# Editing an antibody Fv against a Bacteroidota nucleotidyl transferase domain protein

The target is a polymerase nucleotidyl transferase domain-containing protein from Bacteroidota.

Target sequence: MIEKSIILGLILKIANSINPDKIFLIGSYASGNANNDSDIDLLVIKETKEPKYKRSIEIQRLLIGTKLPVDVVVYTNEEFEKEKNKNYSFVNVAIQDAQLMYERK

Starting heavy chain (HC) and light chain (LC), each numbered sequentially: VH: QVQLVQSGAEVKKPGSSVKVSCKASGYTLTGKLMHWVRQAPGQGLEWIGYIRFSDGGAEYNQKFKDKATITADESTNTAYMELSSLRSEDTAVYYCARRYAGILYWGQGTLVTVSS VL: DIQMTQSPSTLSASVGDRVTITCSASSSILNVHWYQQKPGKAPKLLIYTTSNLASGVPARFSGSGSGTEFTLTISSLQPDDFATYYCHQDFLNQFTFGQGTKVEVK

Computed backbone of the complex, before any changes:
Amino acid sequence: MIEKSIILGLILKIANSINPDKIFLIGSYASGNANNDSDIDLLVIKETKEPKYKRSIEIQRLLIGTKLPVDVVVYTNEEFEKEKNKNYSFVNVAIQDAQLMYERK
Amino acid sequence: QVQLVQSGAEVKKPGSSVKVSCKASGYTLTGKLMHWVRQAPGQGLEWIGYIRFSDGGAEYNQKFKDKATITADESTNTAYMELSSLRSEDTAVYYCARRYAGILYWGQGTLVTVSS
Amino acid sequence: DIQMTQSPSTLSASVGDRVTITCSASSSILNVHWYQQKPGKAPKLLIYTTSNLASGVPARFSGSGSGTEFTLTISSLQPDDFATYYCHQDFLNQFTFGQGTKVEVK
């Protein structure tokens, strides 16, 4: 199980480097179901023109040296709001237990 | 509509135990947590711990580790909290609570009174 | 464990006053939530995630802060606002509550 302070530091590192609109913790760490094999799952909200499969590359490069098991998905605000209201979508399911970790003011 | 309904008030003698129930309706607790919080008369809110419905694992506030035992029955969508070796300072309202979409939903509370 | 300390413990105020309640964490945290509680009732959510007003809560309530210092502000106290207020942190589903701040009639 990865410590709270490590997750907090990870969130701040991402926020300071890429300046997203929001970062949510999702998945097993957010729901309280994490074990020693669990990844840290992050949903990042950021405006971008990149196709979805490329959006996380910058973030993954930032995190390489940490050796932390982090999965990142990046949505635009429009995509997030649309998916949030669509039953059984990835976002709709993920947001149920999500914890808002960062929000740009 | 999410509802958490708790068992009724209890009057207990020192040294005995009590088991409080919390049943959820309007959603299933599969893969979810149920928290327990207490409030002694005139005092603040204290987190006791939670139960994980997926595997029955519990996490406790260190203060309550030897006082409370939190369990779950996934088939009835119900969480339980047992308090052992009751003392007068265990007199409190005990709440169950569940976080959903960023918001914490509370049961109605169960008054446990410990008196001689 | 993260400790949450509220200040003041008790506050005497009059209708129309600006009321500020602070919540201090023993180490850096991301967010707090604020609850109002009246005698015999379960806590009622006012502010979630530091600054977001819960549904149906009057606009005179606001929250702010980061790191270890967070505040709840009531811009113009109303009769309905005499109550006890609690801050709450829930990072990774481990809850800590402040000890409470009672706002009472001057």
């Amino acid at each position: 199980m990865i410590e709270k302070s490590i997750i907090l530091g990870l969130i701040l590192k991402i926020a300071n480097s890429i300046n997203p609109d929001k970062i949510f913790l999702i998945g097993s760490y957010a729901s309280g179901n994490a074990n020693n094999d669990s990844d840290i799952d992050l949903l990042v909200i950021k405006e971008t023109k990149e196709p979805k499969y490329k959006r996380s590359i910058e973030i993954q490069r930032l995190l390489i040296g940490t050796k932390l098991p982090v999965d990142v998905v990046v949505y635009t605000n429009e995509e997030f709001e649309k998916e949030k209201n669509k039953n059984y979508s990835f976002v709709n399911v993920a947001i149920q237990d999500a914890q808002l970790m960062y929000e740009r003011k | 509509q999410v509802q958490l309904v708790q068992s009724g008030a209890e009057v207990k003698k020192p040294g005995s135990s009590v088991k409080v129930s919390c049943k959820a309706s309007g959603y299933t607790l599969t893969g979810k947590l149920m928290h327990w919080v207490r409030q002694a008369p005139g005092q603040g809110l204290e987190w006791i711990g939670y139960i994980r419905f997926s595997d029955g694992g519990a996490e406790y506030n260190q203060k309550f580790k030897d006082k409370a035992t939190i369990t779950a029955d996934e088939s009835t969508n119900t969480a339980y909290m047992e308090l052992s070796s009751l003392r007068s300072e265990d007199t409190a309202v005990y709440y169950c609570a569940r976080r959903y979409a960023g918001i914490l939903y509370w049961g109605q509370g169960t008054l446990v009174t410990v008196s001689s | 464990d993260i400790q949450m300390t509220q200040s003041p413990s008790t506050l005497s105020a009059s209708v129309g006053d600006r009321v500020t309640i602070t919540c201090s964490a023993s180490s850096s945290i991301l967010n707090v939530h604020w609850y109002q509680q009246k005698p015999g009732k379960a806590p009622k959510l006012l502010i979630y995630t530091t600054s977001n007003l819960a549904s149906g809560v009057p606009a005179r309530f606001s929250g702010s802060g980061s790191g270890t210092e967070f505040t709840l502000t009531i811009s113009s106290l109303q009769p309905d606002d005499f109550a006890t207020y609690y801050c709450h942190q829930d990072f990774l589903n481990q809850f800590t509550f402040g000890q409470g701040t009672k706002v009472e009639v001057k």

All structures and binding effects described here are predicted by computation, and none has been measured.

## Trial 1: LC L92->E

LC L92 rests against target K4 and I7, and its backbone hydrogen-bonds to target Q99. With glutamate installed, the binder is predicted to be inferior, so the starting design remains the incumbent.

LC E92 keeps only the contact with target K4, and the salt bridge from HC K32 to target D97 disappears. A carboxylate probably suits the hydrophobic target I7 poorly, even with a lysine nearby.

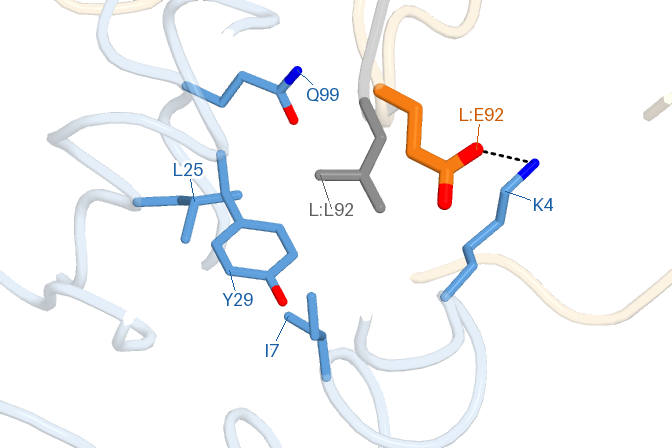
LC L92->E beside target K4, I7 and Q99, with the old side chain gray, the new one orange and target residues blue. Throughout, dashed lines are the polar contacts of just the one model drawn; the text follows the consensus of the predictions, so the two can differ.

## Trial 2: HC S54->Y + LC N93->S

HC S54 hydrogen-bonds to target N33, and LC N93 to the backbone of target A30. For this variant, modelled binding is far worse, and both edits are dropped.

No reliable bound arrangement emerges. Serine may be too short to reach the target backbone, or tyrosine too bulky, but the effects cannot be separated.

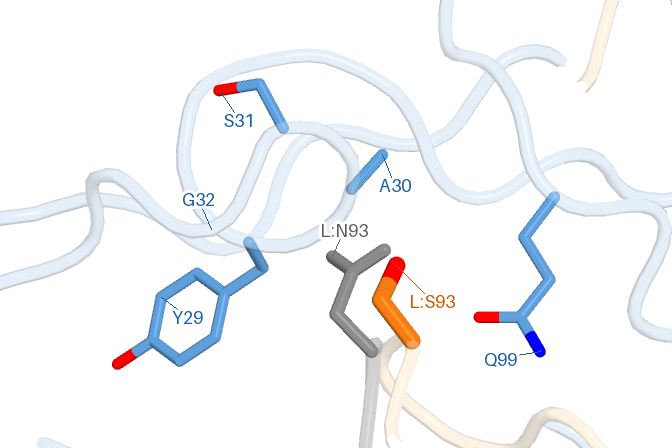
LC N93->S near target A30, S31 and G32.

## Trial 3: HC L33->K + LC F91->L

HC L33 lies against target S31 and G32, while LC F91 covers target K4, I7, L8 and M101. The computed outcome is a strongly destabilized complex, and the incumbent stays.

The binder cannot be placed with confidence. Leucine may fill the largely hydrophobic patch less well than a ring, though the new lysine could also be responsible.

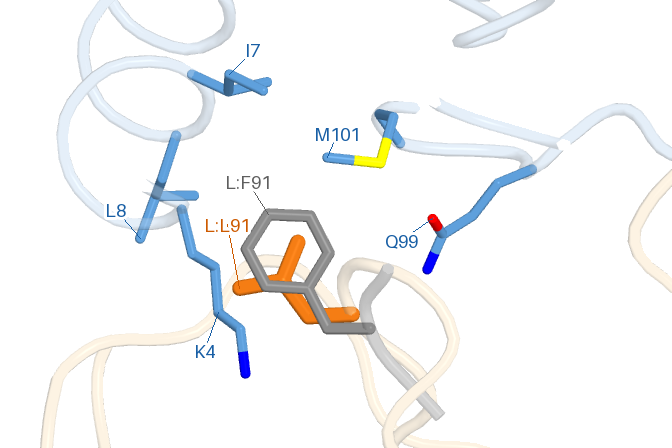
LC F91->L among target K4, I7, L8 and M101.

## Trial 4: HC K32->R + LC L92->M

HC K32 forms a salt bridge with target D97, and LC L92 contacts target K4, I7 and Q99. With these edits installed, the binder is expected to be inferior, and neither is kept.

Arginine preserves the bridge and adds target Q96, while methionine adds target Y29. However, HC R99 loses its bond to the target D97 backbone, and HC G31 its bond to target N33. The longer side chains may gain contact by unsettling their neighbours.

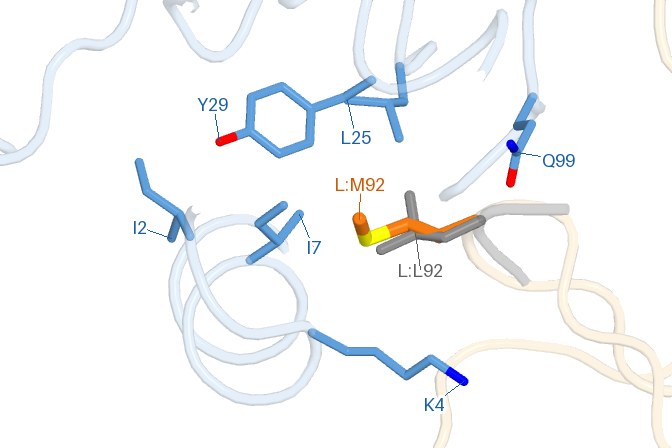
LC L92->M beside target K4, I7, Y29 and Q99.

## Trial 5: HC L33->N + HC A101->T

HC L33 touches target S31 and G32, and HC A101 shares a backbone hydrogen bond with target Q96. The variant is predicted to bind about as well as the incumbent, which stays.

HC N33 hydrogen-bonds to target S31 and D97, and HC T101 moves the backbone bond to target I95. These gains may be offset by losses, including the HC K32 salt bridge.

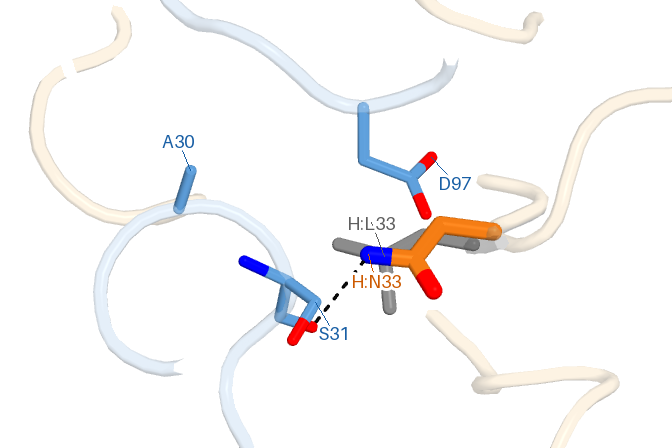
HC L33->N near target S31 and D97, with the old binder laid onto the new pose.

## Trial 6: HC R52->E

HC R52 hydrogen-bonds to the backbone of target G32 and leans on target N33. The edit greatly destabilizes the modelled complex and is discarded.

There is no dependable pose to inspect. Glutamate reverses the charge and cannot donate a hydrogen bond to a backbone carbonyl, either of which could explain the loss.

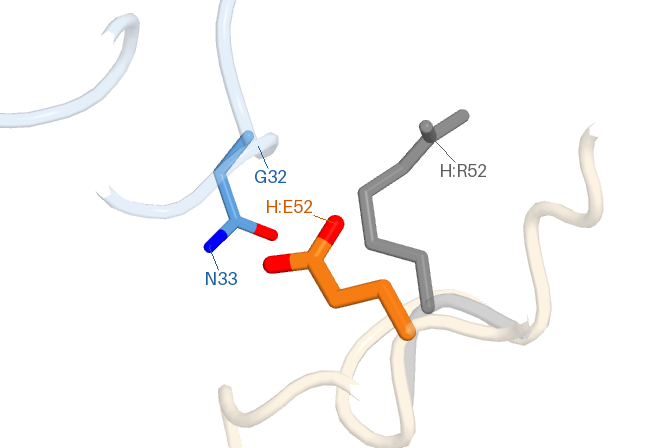
HC R52->E beside target G32 and N33, with the variant laid onto the earlier pose.

## Trial 7: HC L29->F + LC N52->H

HC L29 has no consistent target contact, and LC N52 only grazes target E103. With both edits installed, the binder is predicted to be superior and becomes the incumbent.

LC H52 lies against target E103 and hydrogen-bonds to its backbone, while HC F29 just brushes target Q96. The heavy chain also resettles, losing bonds to target N33 and A30 and gaining others to target I95 and D97. Histidine offers the more direct explanation, but phenylalanine could help by reshaping its loop.

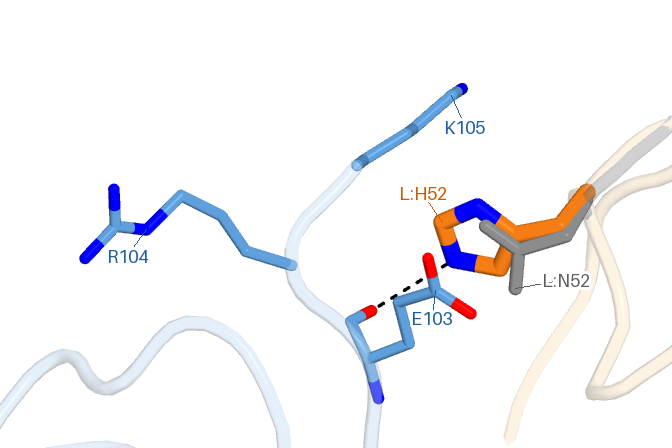
LC N52->H near target E103 and K105, with the old binder laid onto the new pose.

## Trial 8: HC A101->I + HC G102->E + LC F91->Q

HC A101 bonds backbone to backbone with target I95, HC G102 skims target A98 and L100, and LC F91 covers the patch around target I7 and M101. For this variant, computed binding is far worse, and the incumbent stands.

Its placement is too uncertain to give contacts. Polar glutamine on a hydrophobic patch is one plausible cause, and crowding in CDR-H3 is another.

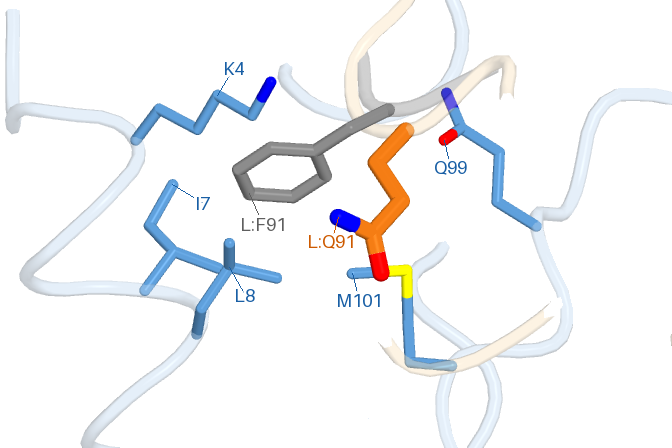
LC F91->Q among target K4, I7, L8 and M101.

## Trial 9: HC R99->K

HC R99 hydrogen-bonds to the backbones of target D97 and A98 and lies along target Q99. The predicted outcome is a severely destabilized complex, so arginine stays.

No convincing pose is found. Since lysine keeps the charge, the likely requirement is arginine's guanidinium group, which can donate to several backbone carbonyls at once.

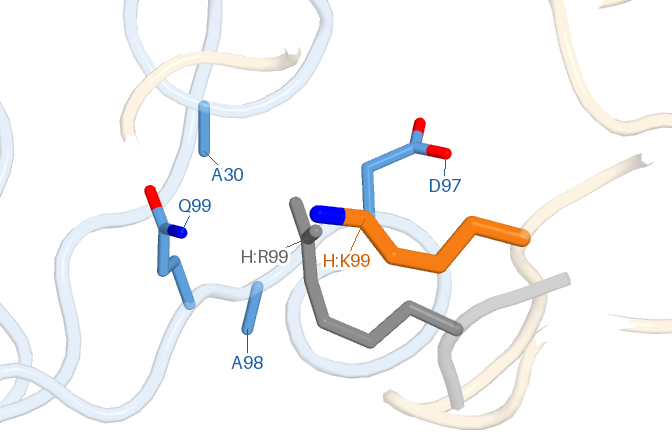
HC R99->K beside target D97, A98 and Q99.

## Trial 10: LC S28->W + LC L30->P + LC N31->L

In CDR-L1, LC S28 grazes target L8, LC L30 nestles among target L8, I11, L12 and M101, and LC N31 bonds to the target M101 backbone. With these installed, the binder is expected to be inferior, and none is retained.

Tryptophan reaches target L8 and L12, but proline gives up target I11 and L12. Leucine touches target L100 and cannot replace asparagine's hydrogen bond. Bonds to target E103 also vanish, so the added hydrophobic surface apparently fails to cover the losses.

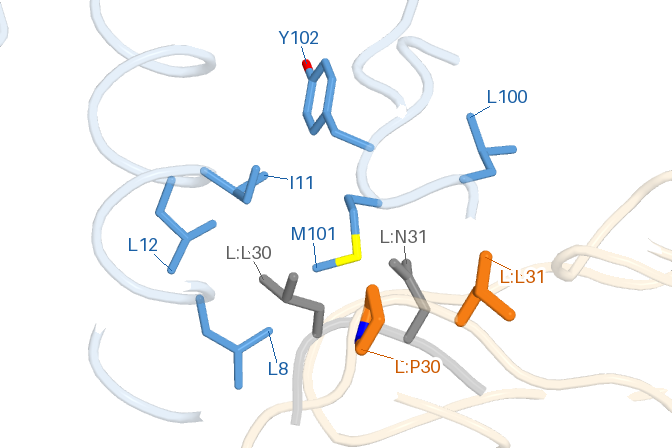
LC L30->P + LC N31->L near target L8, I11, L12, L100 and M101.

## Trial 11: HC G31->R + HC R52->Q

HC G31 lightly contacts target Q96 and D97, while HC R52 engages target G32 and N33. The variant is predicted to bind much like the incumbent and is not adopted.

HC R31 makes only glancing contacts, and HC Q52 bonds to the target S31 backbone. Unlike glutamate, glutamine can still donate a hydrogen bond, which may explain the tolerance, although the added arginine could be compensating.

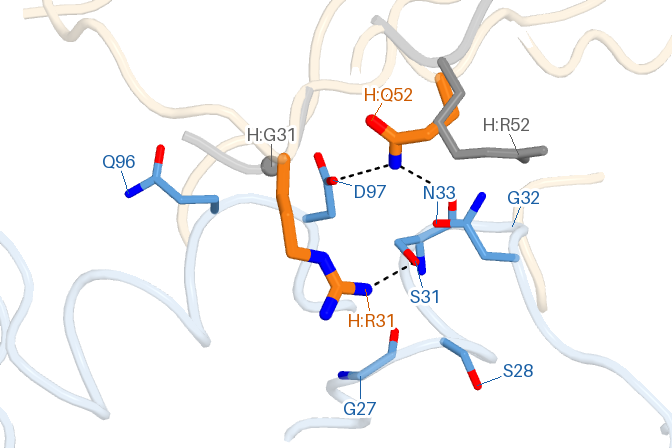
HC G31->R + HC R52->Q near target S31, G32, N33, Q96 and D97.

## Trial 12: LC T49->I

In the incumbent, LC T49 of CDR-L2 touches target Y102. The edit stabilizes the modelled complex and is carried forward.

LC I49 sits against target L100 instead. Replacing a hydroxyl with hydrocarbon probably gives that leucine a better partner while preserving threonine's branched shape. As a lone edit, it can take the credit.

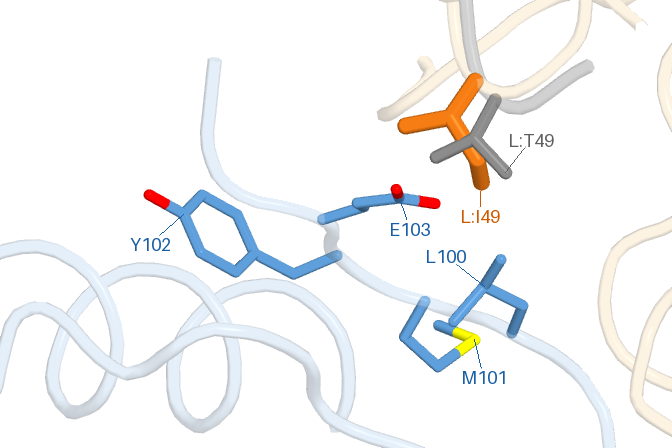
LC T49->I beside target L100 and Y102.

## Trial 13: HC G102->N

HC G102 now shares a backbone hydrogen bond with target A98. With asparagine installed, the binder is predicted to be inferior, so glycine remains.

HC N102 loses that bond and only skims target A98, Q99 and L100. HC K32 and HC L33 also lose their backbone bonds to target D97. Glycine's small size or flexibility probably lets the loop approach closely.

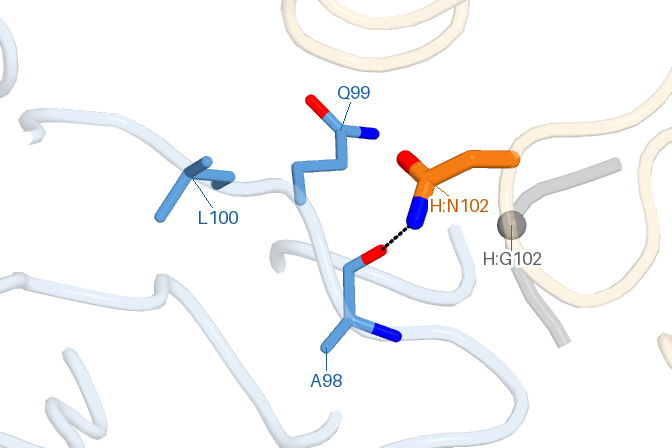
HC G102->N near target A98, Q99 and L100, with the old binder laid onto the new pose.

## Trial 14: LC I49->F + LC F91->L

LC I49 contacts target L100, and LC F91 contacts target K4, I7, L8 and M101. For this variant, predicted binding is far worse, and both edits are rejected.

No trustworthy pose results. Every variant so far lacking LC F91 fares this way, which suggests that the ring matters, but each carries other edits. Here LC F49 may also be too large.

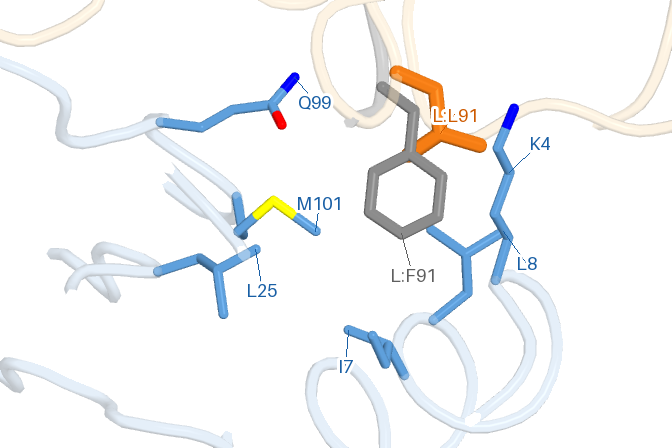
LC F91->L beside target K4, I7, L8 and M101.

## Trial 15: HC T30->N + HC Y100->W + LC N93->D

HC T30 hydrogen-bonds to target Q96, HC Y100 rests on target I95 and Q96, and LC N93 bonds to the target A30 backbone. Together the edits destabilize the computed complex, and the incumbent is unchanged.

Tryptophan extends to target K84, but HC N30 and LC D93 lose their predecessors' hydrogen bonds. Aspartate lacks asparagine's donor group, and the lost bonds may outweigh the larger ring.

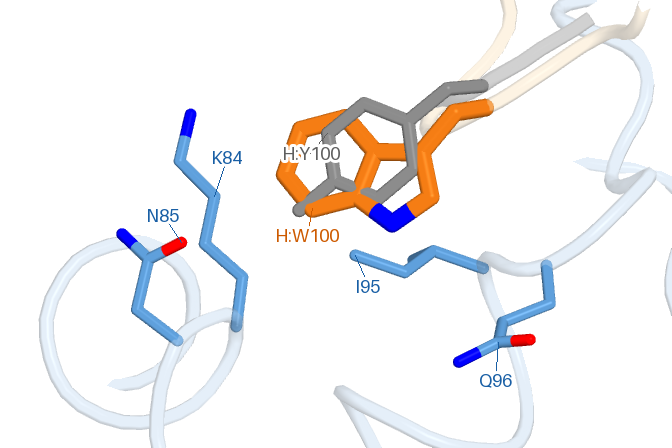
HC Y100->W near target K84, I95 and Q96.

## Trial 16: HC F29->I + LC L30->F + LC Y48->W

HC F29 has no lasting target contact, and LC L30 meets target L8, I11, L12 and M101. Framework residue LC Y48 touches target L100 and hydrogen-bonds to target E103. With these installed, the binder is expected to be far inferior, and none is kept.

LC F30 retains leucine's partners and HC I29 stays off the target, but LC W48 loses contact. Removing the tyrosine is therefore a likely cause, though it is not isolated and heavy-chain contacts shift too.

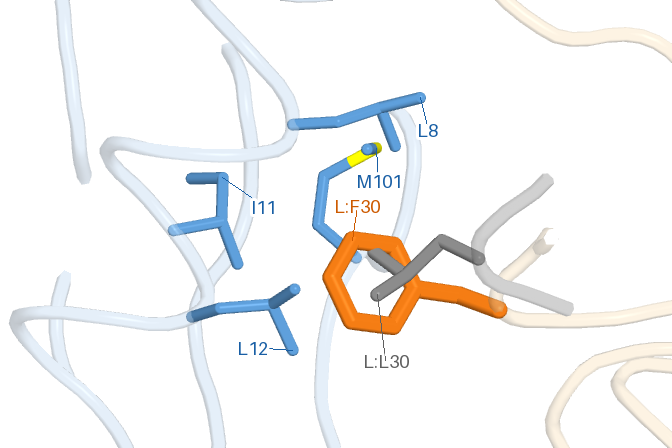
LC L30->F among target L8, I11, L12 and M101.

## Trial 17: HC S54->D + HC A101->E + LC F95->W

HC A101 shares a backbone bond with target I95, while HC S54 and LC F95 make no persistent contact. This variant is predicted to bind better and becomes the incumbent.

HC E101 lies against target I95 and forms a salt bridge with target K84, although the backbone bonds at HC positions 101 and 102 are gone. HC D54 and LC W95 still have no steady partner. The charge pair is the likeliest benefit, but indirect help from the other edits remains possible.

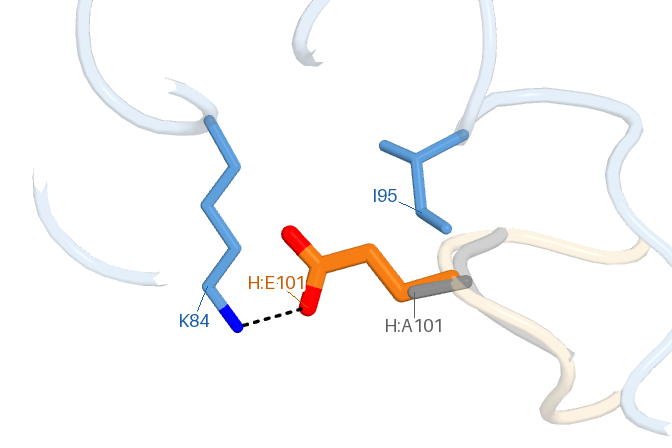
HC A101->E beside target K84 and I95.

## Trial 18: LC L92->Y

LC L92 now touches target K4 and Y29, with its backbone bonded to target Q99. The predicted outcome is a less stable complex, so leucine stays.

Tyrosine adds target M1, I7 and L25 and bonds to the target I2 backbone, but the bond to target Q99 is lost. As with methionine, wider contact brings no benefit, perhaps because leucine fits without disturbing its surroundings.

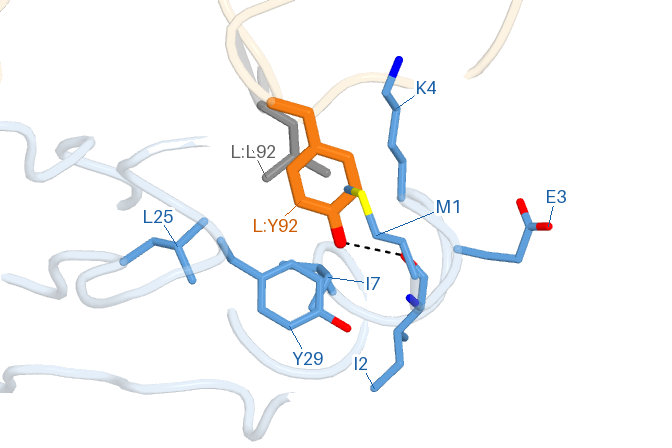
LC L92->Y among target M1, I2, K4, I7, L25 and Y29.

## HC L29->F + HC S54->D + HC A101->E + LC T49->I + LC N52->H + LC F95->W

The best design combines the edits of trials 7, 12 and 17, and is predicted to bind far better than the start.

Final sequence: VH: QVQLVQSGAEVKKPGSSVKVSCKASGYTFTGKLMHWVRQAPGQGLEWIGYIRFDDGGAEYNQKFKDKATITADESTNTAYMELSSLRSEDTAVYYCARRYEGILYWGQGTLVTVSS VL: DIQMTQSPSTLSASVGDRVTITCSASSSILNVHWYQQKPGKAPKLLIYITSHLASGVPARFSGSGSGTEFTLTISSLQPDDFATYYCHQDFLNQWTFGQGTKVEVK

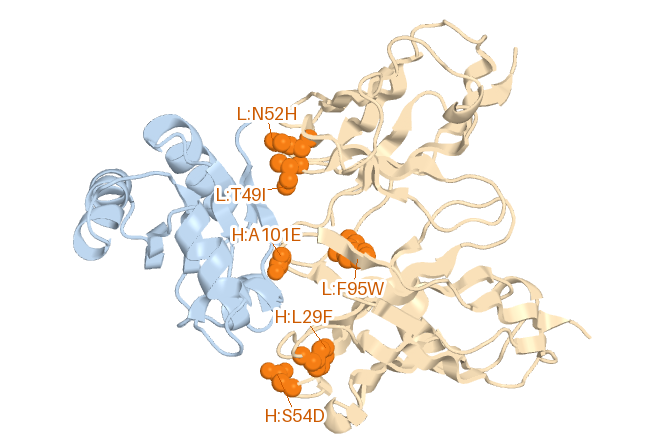
The whole final complex, with the target pale blue, the binder pale orange and side chains that differ from the start as orange spheres.

## What this target wants from a binder

On the hydrophobic surface formed by target I7, L8, I11, L12 and M101, the predictions favor leucine at LC 30 and phenylalanine at LC 91, though neither is edited alone. Nearby, LC L92 does better than glutamate, methionine or tyrosine. At LC 49, isoleucine against target L100 is preferred to threonine.

The target's exposed backbone appears to want hydrogen-bond partners: asparagine at LC 31 and LC 93, and a donor such as arginine at HC 52. LC Y48 and LC H52 engage target E103, while the CDR-H1 backbone holds target Q96 and D97.

In CDR-H3, the favored design places glutamate at HC 101 opposite target K84, and keeps HC R99 and HC G102. Replacing either of the latter alone weakens predicted binding, although their earlier bonds to the target backbone are absent from the final model.

The predictions argue against acidic side chains at HC 52 and LC 92, lysine at HC 99, and added bulk at HC 102. They also give little reward to larger side chains that touch more of the target while existing hydrogen bonds are lost.